# Shaping a nanobody against a Rhodococcus DUF3052 protein

A proline at the start of a helix marks this site on a DUF3052 domain-containing protein from Rhodococcus, with neighboring strands and loops completing the surface.

Target: MTDRQRPAPATGNRLGVHSDMLIAEFGYREDVDHELRGDIRELGGTTVTGDDLDGLADAALLWWRQPDGDLTDELLDAQTLLGPDGYVWLLTPKTGHDGFVDPSVIAEAAETAGMTLTATLDRPDWLGVRLSPPRHRA

Starting nanobody: QVQLVESGGGLVQAGGSLRLSCAASGSISSILFMGWYRQAPGKQRDFLAVIYSSGSTDYADSVKGRFTISRDNAKNTAYLQMNSLKVEDTAVYYCAALIAGASFGFYWGQGTQVTVSS

The two are predicted to dock like this:
């Protein structure tokens, strides 16, 4: 039996995915980045539909498109599901795709939700940004 | 705090070229996006091009093949090479950047005028 493990620092650092990581997923549709979702599974991550989550997740994966509603509210909702060191990966369509999200919308929503942007992930059709909640915020 | 300053705009004949620069200064830990937008009189501001921190780029269909975005991370500077300019490219061109860390935010430059004469 051969357990082939991908180098964790390259892929894991971009998403932070590692073995037994529970990921709350929101906004899944057929247009998502299926290769990325496959990579999450290969790294040992488990995605669970956020509405079906019982308990807390290590991270949230939010596929969000203009006009999927209020991005600030979606970020706040995702935060409620996170464990102590959890973060959100926000995935938005790039220009030239339906639902393109102007990066100013991302920045405004994150600021309003009290989150900071700490990393990016560049996919063929999607931009990923990692958002971390405030530490010890009231 | 972060400031973006565009330069390189001006008057150019149709078919000509211009190179715009955008220098970011201030308390910058990292620049996650740098992009170019433009606004013609009476119109909405349009996205043109973006360069991500990975170095990959994306373009609006209206400028693909004619415009090239690049960046110099050491100088916190983005460039827009504009070739085969058309009269309809006349606009104020804005640089924008998404900055991470303590200065987190989406910042705009002051704009630089590009005028393409026939």
């Amino acid at each position: 039996m051969t357990d082939r493990q991908r180098p964790a620092p390259a892929t894991g650092n971009r998403l932070g995915v590692h073995s037994d990581m529970l990921i709350a997923e929101f906004g899944y549709r057929e247009d998502v980045d299926h290769e990325l979702r496959g990579d999450i599974r290969e790294l040992g991550g488990t995605t669970v539909t956020g509405d079906d989550l019982d308990g807390l997740a290590d991270a949230a994966l939010l596929w969000w498109r203009q006009p999927d509603g209020d991005l600030t509210d979606e970020l706040l909702d995702a935060q409620t599901l996170l464990g102590p060191d959890g973060y959100v990966w926000l995935l938005t369509p790039k220009t030239g795709h339906d639902g393109f999200v102007d990066p100013s919308v991302i920045a405004e929503a994150a600021e309003t939700a009290g989150m900071t942007l700490t990393a990016t992930l560049d996919r063929p059709d999607w931009l990923g940004v990692r958002l971390s909640p405030p530490r010890h915020r009231a | 705090q972060v400031q973006l300053v565009e330069s390189g705009g001006g008057l150019v004949q149709a078919g000509g070229s211009l190179r715009l620069s955008c220098a970011a200064s201030g308390s910058i830990s990292s620049i996650l996006f740098m992009g170019w937008y433009r606004q013609a009189p009476g119109k909405q501001r349009d996205f043109l091009a973006v360069i991500y921190s990975s170095g990959s780029t994306d373009y609006a269909d209206s400028v693909k093949g004619r415009f090239t975005i690049s960046r110099d991370n050491a100088k916190n500077t983005a460039y827009l090479q504009m070739n085969s300019l058309k009269v309809e490219d006349t606009a104020v061109y804005y640089c924008a950047a998404l900055i991470a860390g303590a200065s987190f935010g989406f910042y705009w430059g002051q704009g630089t005028q590009v005028t393409v004469s026939s």

Structures and outcomes alike are computed rather than measured, with each effect judged from a modelled interface. Numbering is sequential along each chain, not by an antibody scheme, and residues are the binder's unless assigned to the target. Each variant is made from and compared with the parent, the best design so far.

## L32F and D58I

Q: What do L32F in CDR1 and D58I in CDR2 do?

A: The variant is predicted to bind far worse. In the parent, L32 rests against target L117 and T120, and D58 against target T95. The variant cannot be placed reliably, so contacts do not explain the loss.

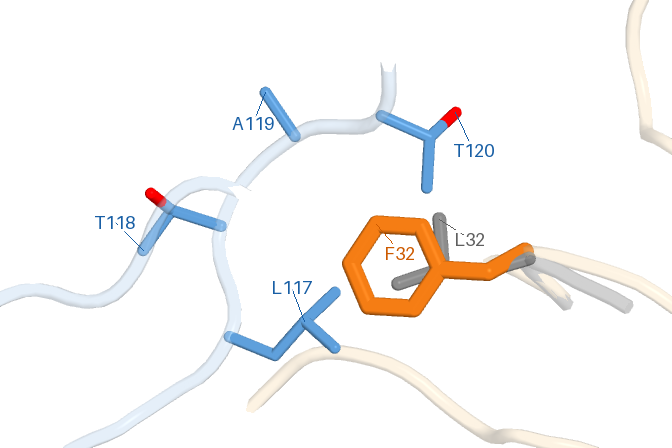
L32F overlaid on the parent's pose near target L117 and T120, with the old side chain gray, the new orange and target residues blue. Each close-up shows one of several predicted models, with close polar atoms joined by dashes; the text counts only contacts that most of the models share.

## S56R and D58S

Q: How does CDR2 take S56R and D58S?

A: A much weaker binder is expected. S56 hydrogen-bonds to target D122, and arginine may be too long to substitute despite its complementary charge. D58 also changes beside target T95, and the new pose is uncertain.

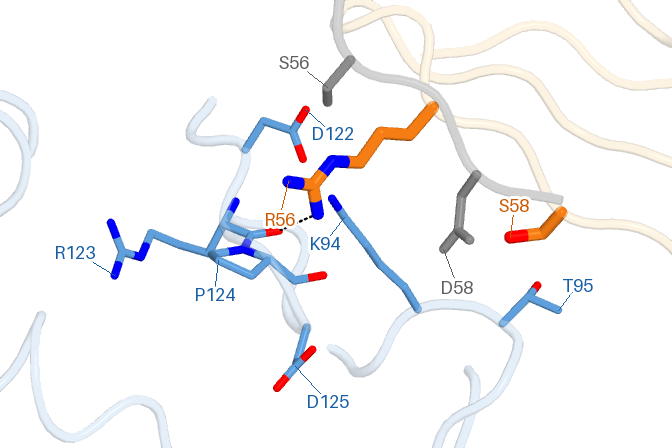
S56R and D58S near target K94, T95 and D122.

## D58Y and L98F

Q: What if D58Y accompanies L98F in CDR3?

A: The pair is predicted to destabilize the complex. Aromatic rings might crowd target T95 and L117, which D58 and L98 respectively touch, but no dependable pose confirms this.

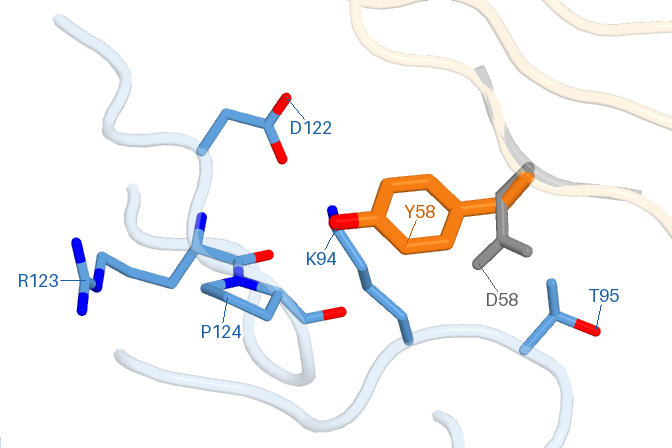
D58Y overlaid on the parent's pose near target K94 and T95.

## F33E and Y59Q

Q: What follows from F33E in CDR1 and Y59Q in CDR2?

A: Predicted binding is far worse. F33 lies against target P103, whereas Y59 only grazes target T95. Glutamate probably suits the nonpolar proline ring poorly, though the variant's placement is unresolved.

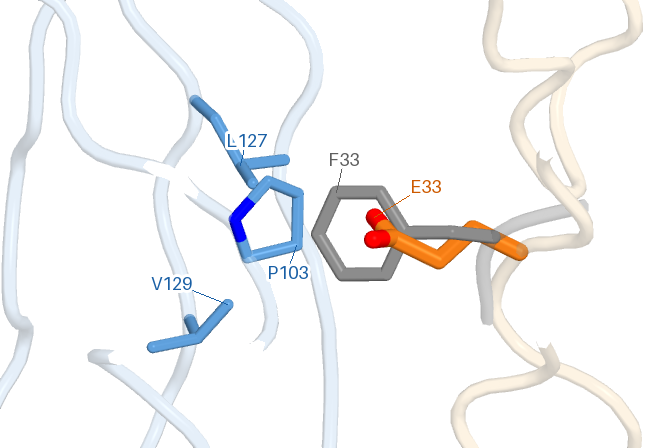
F33E near target P103 and L127.

## D58K and L98T

Q: How do D58K and L98T fare?

A: They are predicted to destabilize the complex greatly. One reverses a charge beside target T95, and the other shortens a hydrophobic side chain touching target L117. Either could matter, and no reliable pose emerges.

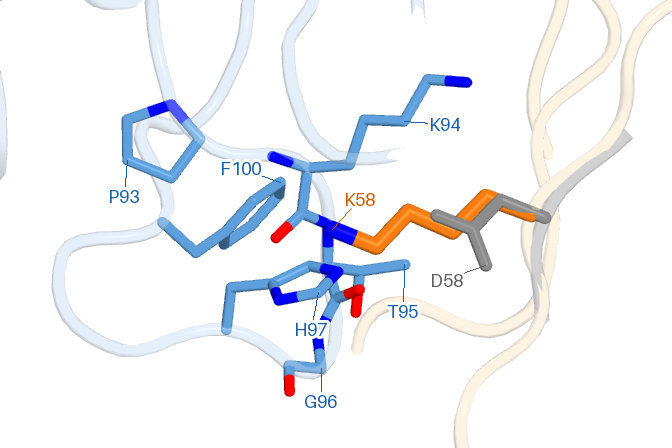
D58K overlaid on the parent's pose near target K94 and T95.

## L98M and G105S

Q: What happens with L98M and G105S in CDR3?

A: This variant is predicted to bind far better and becomes the parent. M98 keeps the contact with target L117, and S105 adds one where glycine had nothing steady. G101 also gains a backbone-to-backbone hydrogen bond with target L117, suggesting that the replacements together settle CDR3 against the strand.

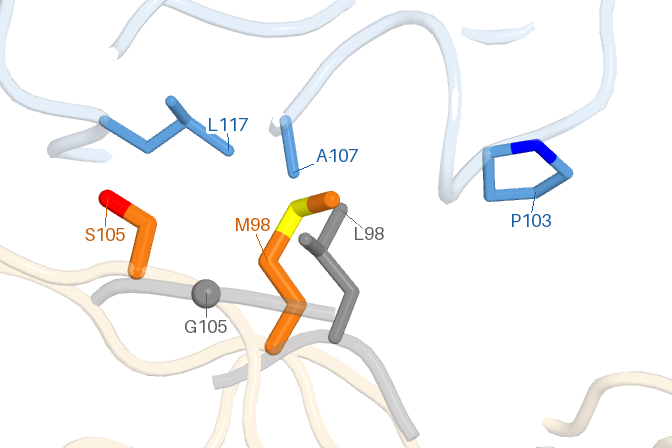
L98M and G105S near target P103, A107 and L117.

## D58F and G101N

Q: What about D58F with G101N in CDR3?

A: The result is expected to be a much weaker binder. The parent's D58 hydrogen-bonds to target T95, which a phenylalanine side chain cannot do, and asparagine might disturb the backbone bond at G101. The new pose is too uncertain to tell.

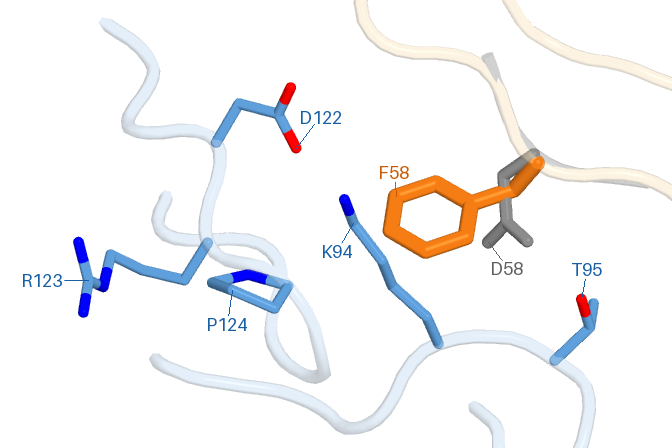
D58F overlaid on the parent's pose near target K94 and T95.

## F104Y and S105R

Q: How does CDR3 respond to F104Y and S105R?

A: The variant is predicted to bind worse. Residue 104 moves from target E111 to target L117 and T118, R105 makes no lasting contact, and G101 loses its backbone bond. The larger side chains appear to rearrange the loop.

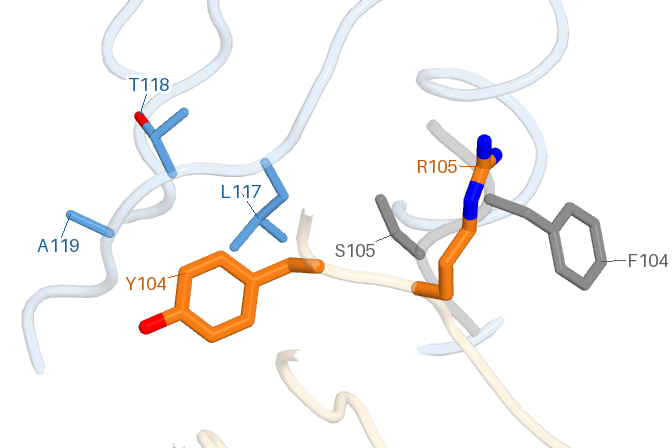
F104Y and S105R near target L117 and T118, with the parent overlaid on the new pose.

## Y52H and S105G

Q: What comes of Y52H in CDR2 with the reversion S105G?

A: Strong destabilization is predicted. Y52 touches target K94, D122 and L127, but histidine retains only the last. G105 lets go of target L117 and the G101 bond disappears, and new contacts from M98 and F104 apparently do not compensate.

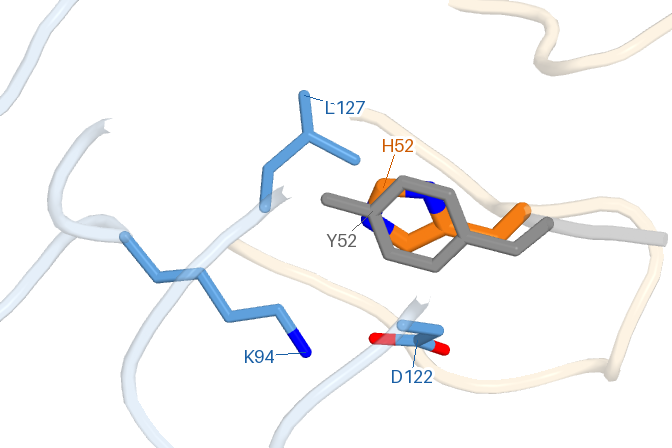
Y52H near target K94, D122 and L127.

## G101D and F104L

Q: Where do G101D and F104L lead?

A: A weaker binder is expected. D101 loses the backbone bond to target L117, while residue 104 leaves target E111 for target L117 and T118. Glycine may permit a close approach that a side chain hinders.

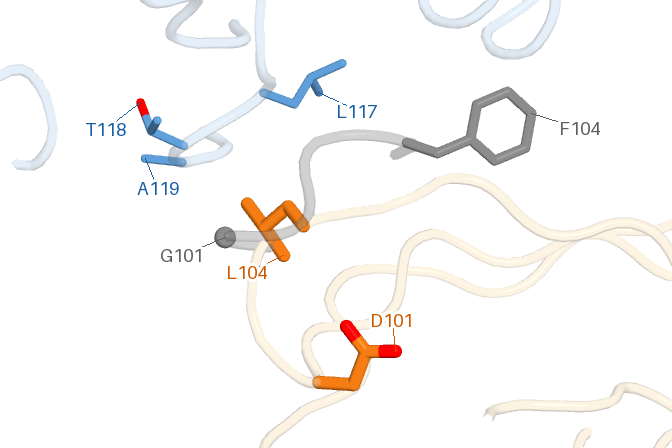
G101D and F104L near target L117 and T118, with the parent overlaid on the new pose.

## Y52F and G101T

Q: What is the effect of Y52F and G101T?

A: The design is predicted to bind far worse. F52 keeps target K94 and D122 but loses target L127, and T101 gives up the backbone bond. Framework Y37 and F47 also lose contacts with the target helix, suggesting a wider shift.

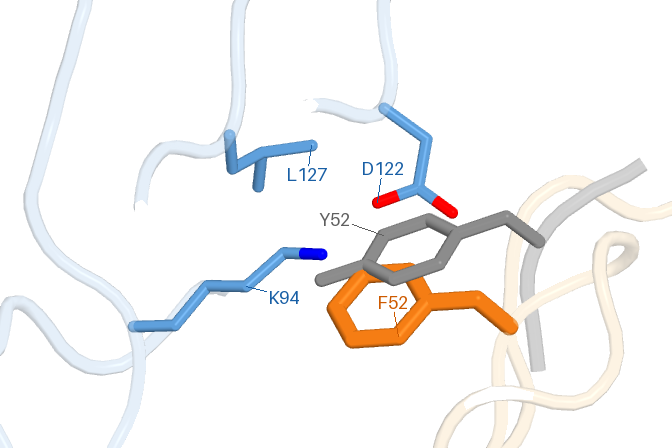
Y52F near target K94, D122 and L127.

## Y52W and S54D

Q: What do Y52W and S54D do in CDR2?

A: They are predicted to destabilize the complex severely. W52 touches only target L127, D54 loses serine's hydrogen bond to target D122, and the G101 bond goes too. Tryptophan's bulk and repulsion between the aspartates are both plausible causes.

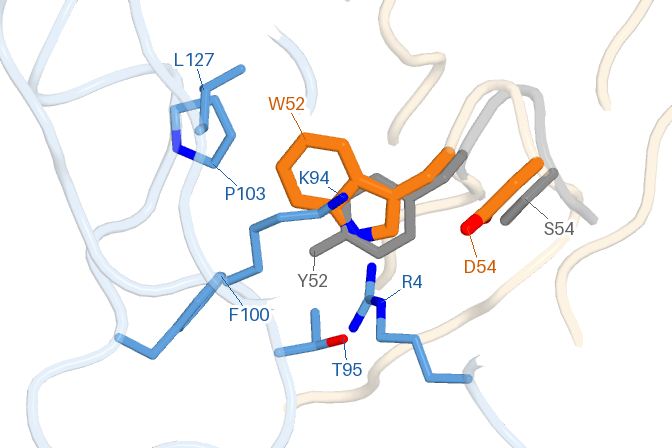
Y52W and S54D near target K94 and L127, with the parent overlaid on the new pose.

## F33L and Y52L

Q: How do F33L and Y52L fare?

A: The variant is expected to be a stronger binder and is the new parent. L33 still meets target P103, while L52 keeps target D122 and L127 but releases target K94. In CDR3, S105 reaches target A107 and F104 eases off target E111. Leucines may fit more comfortably than rings, though neither replacement is tested alone.

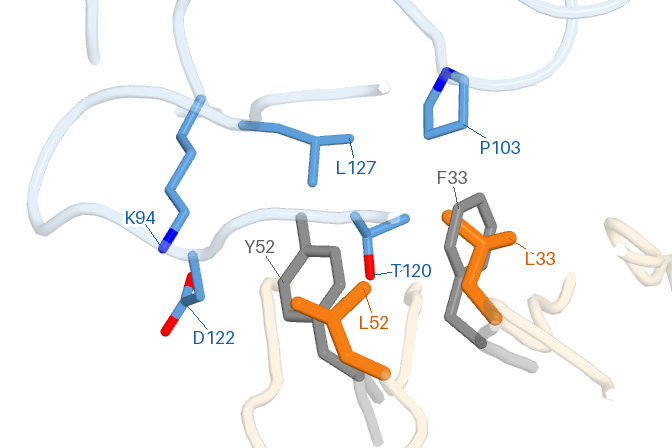
F33L and Y52L near target P103, D122 and L127.

## L32S and F104R

Q: What changes with L32S and F104R?

A: Predicted binding is about the same, so the parent stays. L32 spans target L117 through T120, whereas serine touches only the last. R104, like phenylalanine, merely brushes target E111. S105 loses target A107, but a new contact between A100 and target T118 may offset the losses.

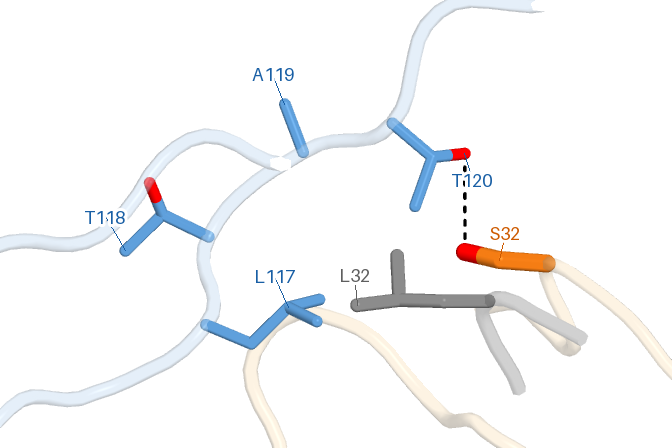
L32S beside target L117 through T120.

## L32I and D58H

Q: What results from L32I and D58H?

A: The variant is predicted to bind much worse. I32 loses target T118 and A119, and H58 stays against target K94 and T95 without aspartate's hydrogen bonds. Since the previous variant tolerates reduced contact at position 32, those bonds are the likelier cause.

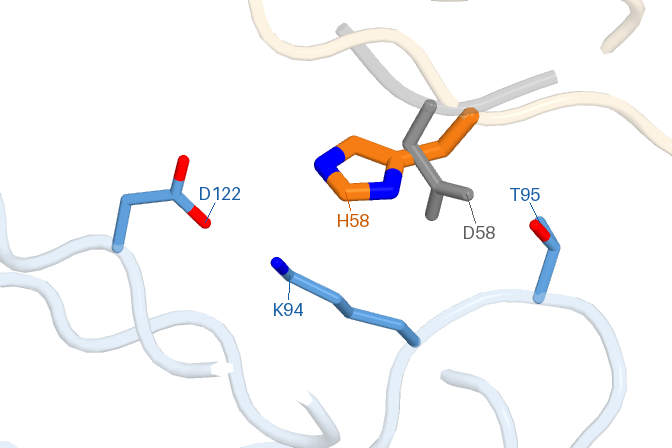
D58H near target K94 and T95.

## F104K and F106Y

Q: What happens with F104K and F106Y in CDR3?

A: The pair is predicted to stabilize the complex and is carried forward. Their own contacts do not explain why: K104 still only skims target E111, and Y106 still covers target P103, S104 and A107. The gain may be indirect, as M98 now also reaches target P103, I106 and A107, although S105 leaves target L117.

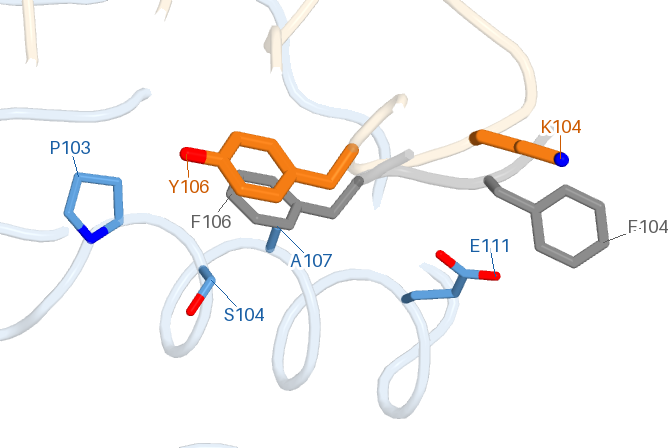
F104K and F106Y near target P103, S104, A107 and E111.

## L52F and S54D

Q: How does CDR2 take L52F and S54D?

A: A weaker binder is expected. F52 adds target T120 to leucine's contacts, but D54 loses serine's faint touch on target D122, perhaps through charge repulsion. L33 and V50 both come away from target P103, and F47 trades target D102 for target T95.

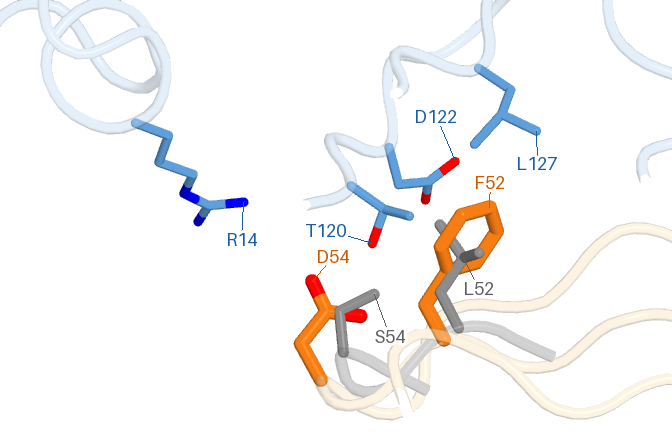
L52F and S54D near target T120, D122 and L127.

## What this target wants

The best design carries F33L, Y52L, L98M, F104K, G105S and F106Y. It has a confidently modelled interface and is predicted to bind far better than the start.

Final nanobody: QVQLVESGGGLVQAGGSLRLSCAASGSISSILLMGWYRQAPGKQRDFLAVILSSGSTDYADSVKGRFTISRDNAKNTAYLQMNSLKVEDTAVYYCAAMIAGASKSYYWGQGTQVTVSS

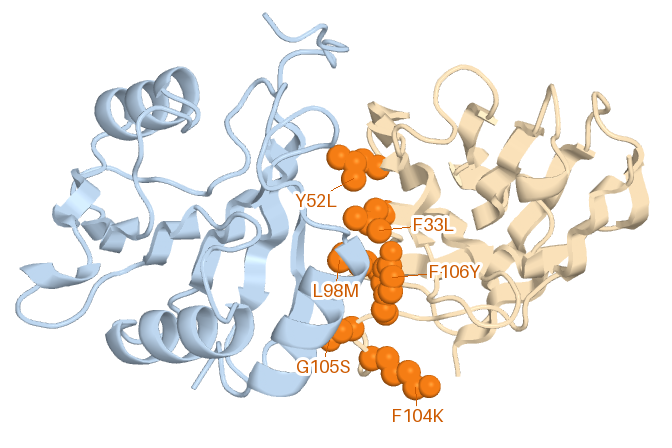
The final complex, with the target pale blue, the binder pale orange and side chains that differ from the start as orange spheres.

The predictions favor nonpolar cover for target P103, supplied by L33, F47, V50, M98 and the ring of Y106. Flexible M98 bridges that helix and target L117, while medium-sized L52 rests on target D122 and L127.

They also favor compact hydrogen-bonding residues around this patch: serine at 56 for target D122, aspartate at 58 for target T95, and serine at 105 for target A107 and E111. Glycine at 101 pairs its backbone with target L117, and framework Y37 bonds to target D102 and S104. Position 104 accepts lysine or arginine, and position 32 appears to tolerate serine.

The predictions argue against replacing D58 or G101, placing an acid at 33 or 54, or putting arginine at 56 or 105. Because every replacement comes paired with another, these preferences for single positions remain inferences.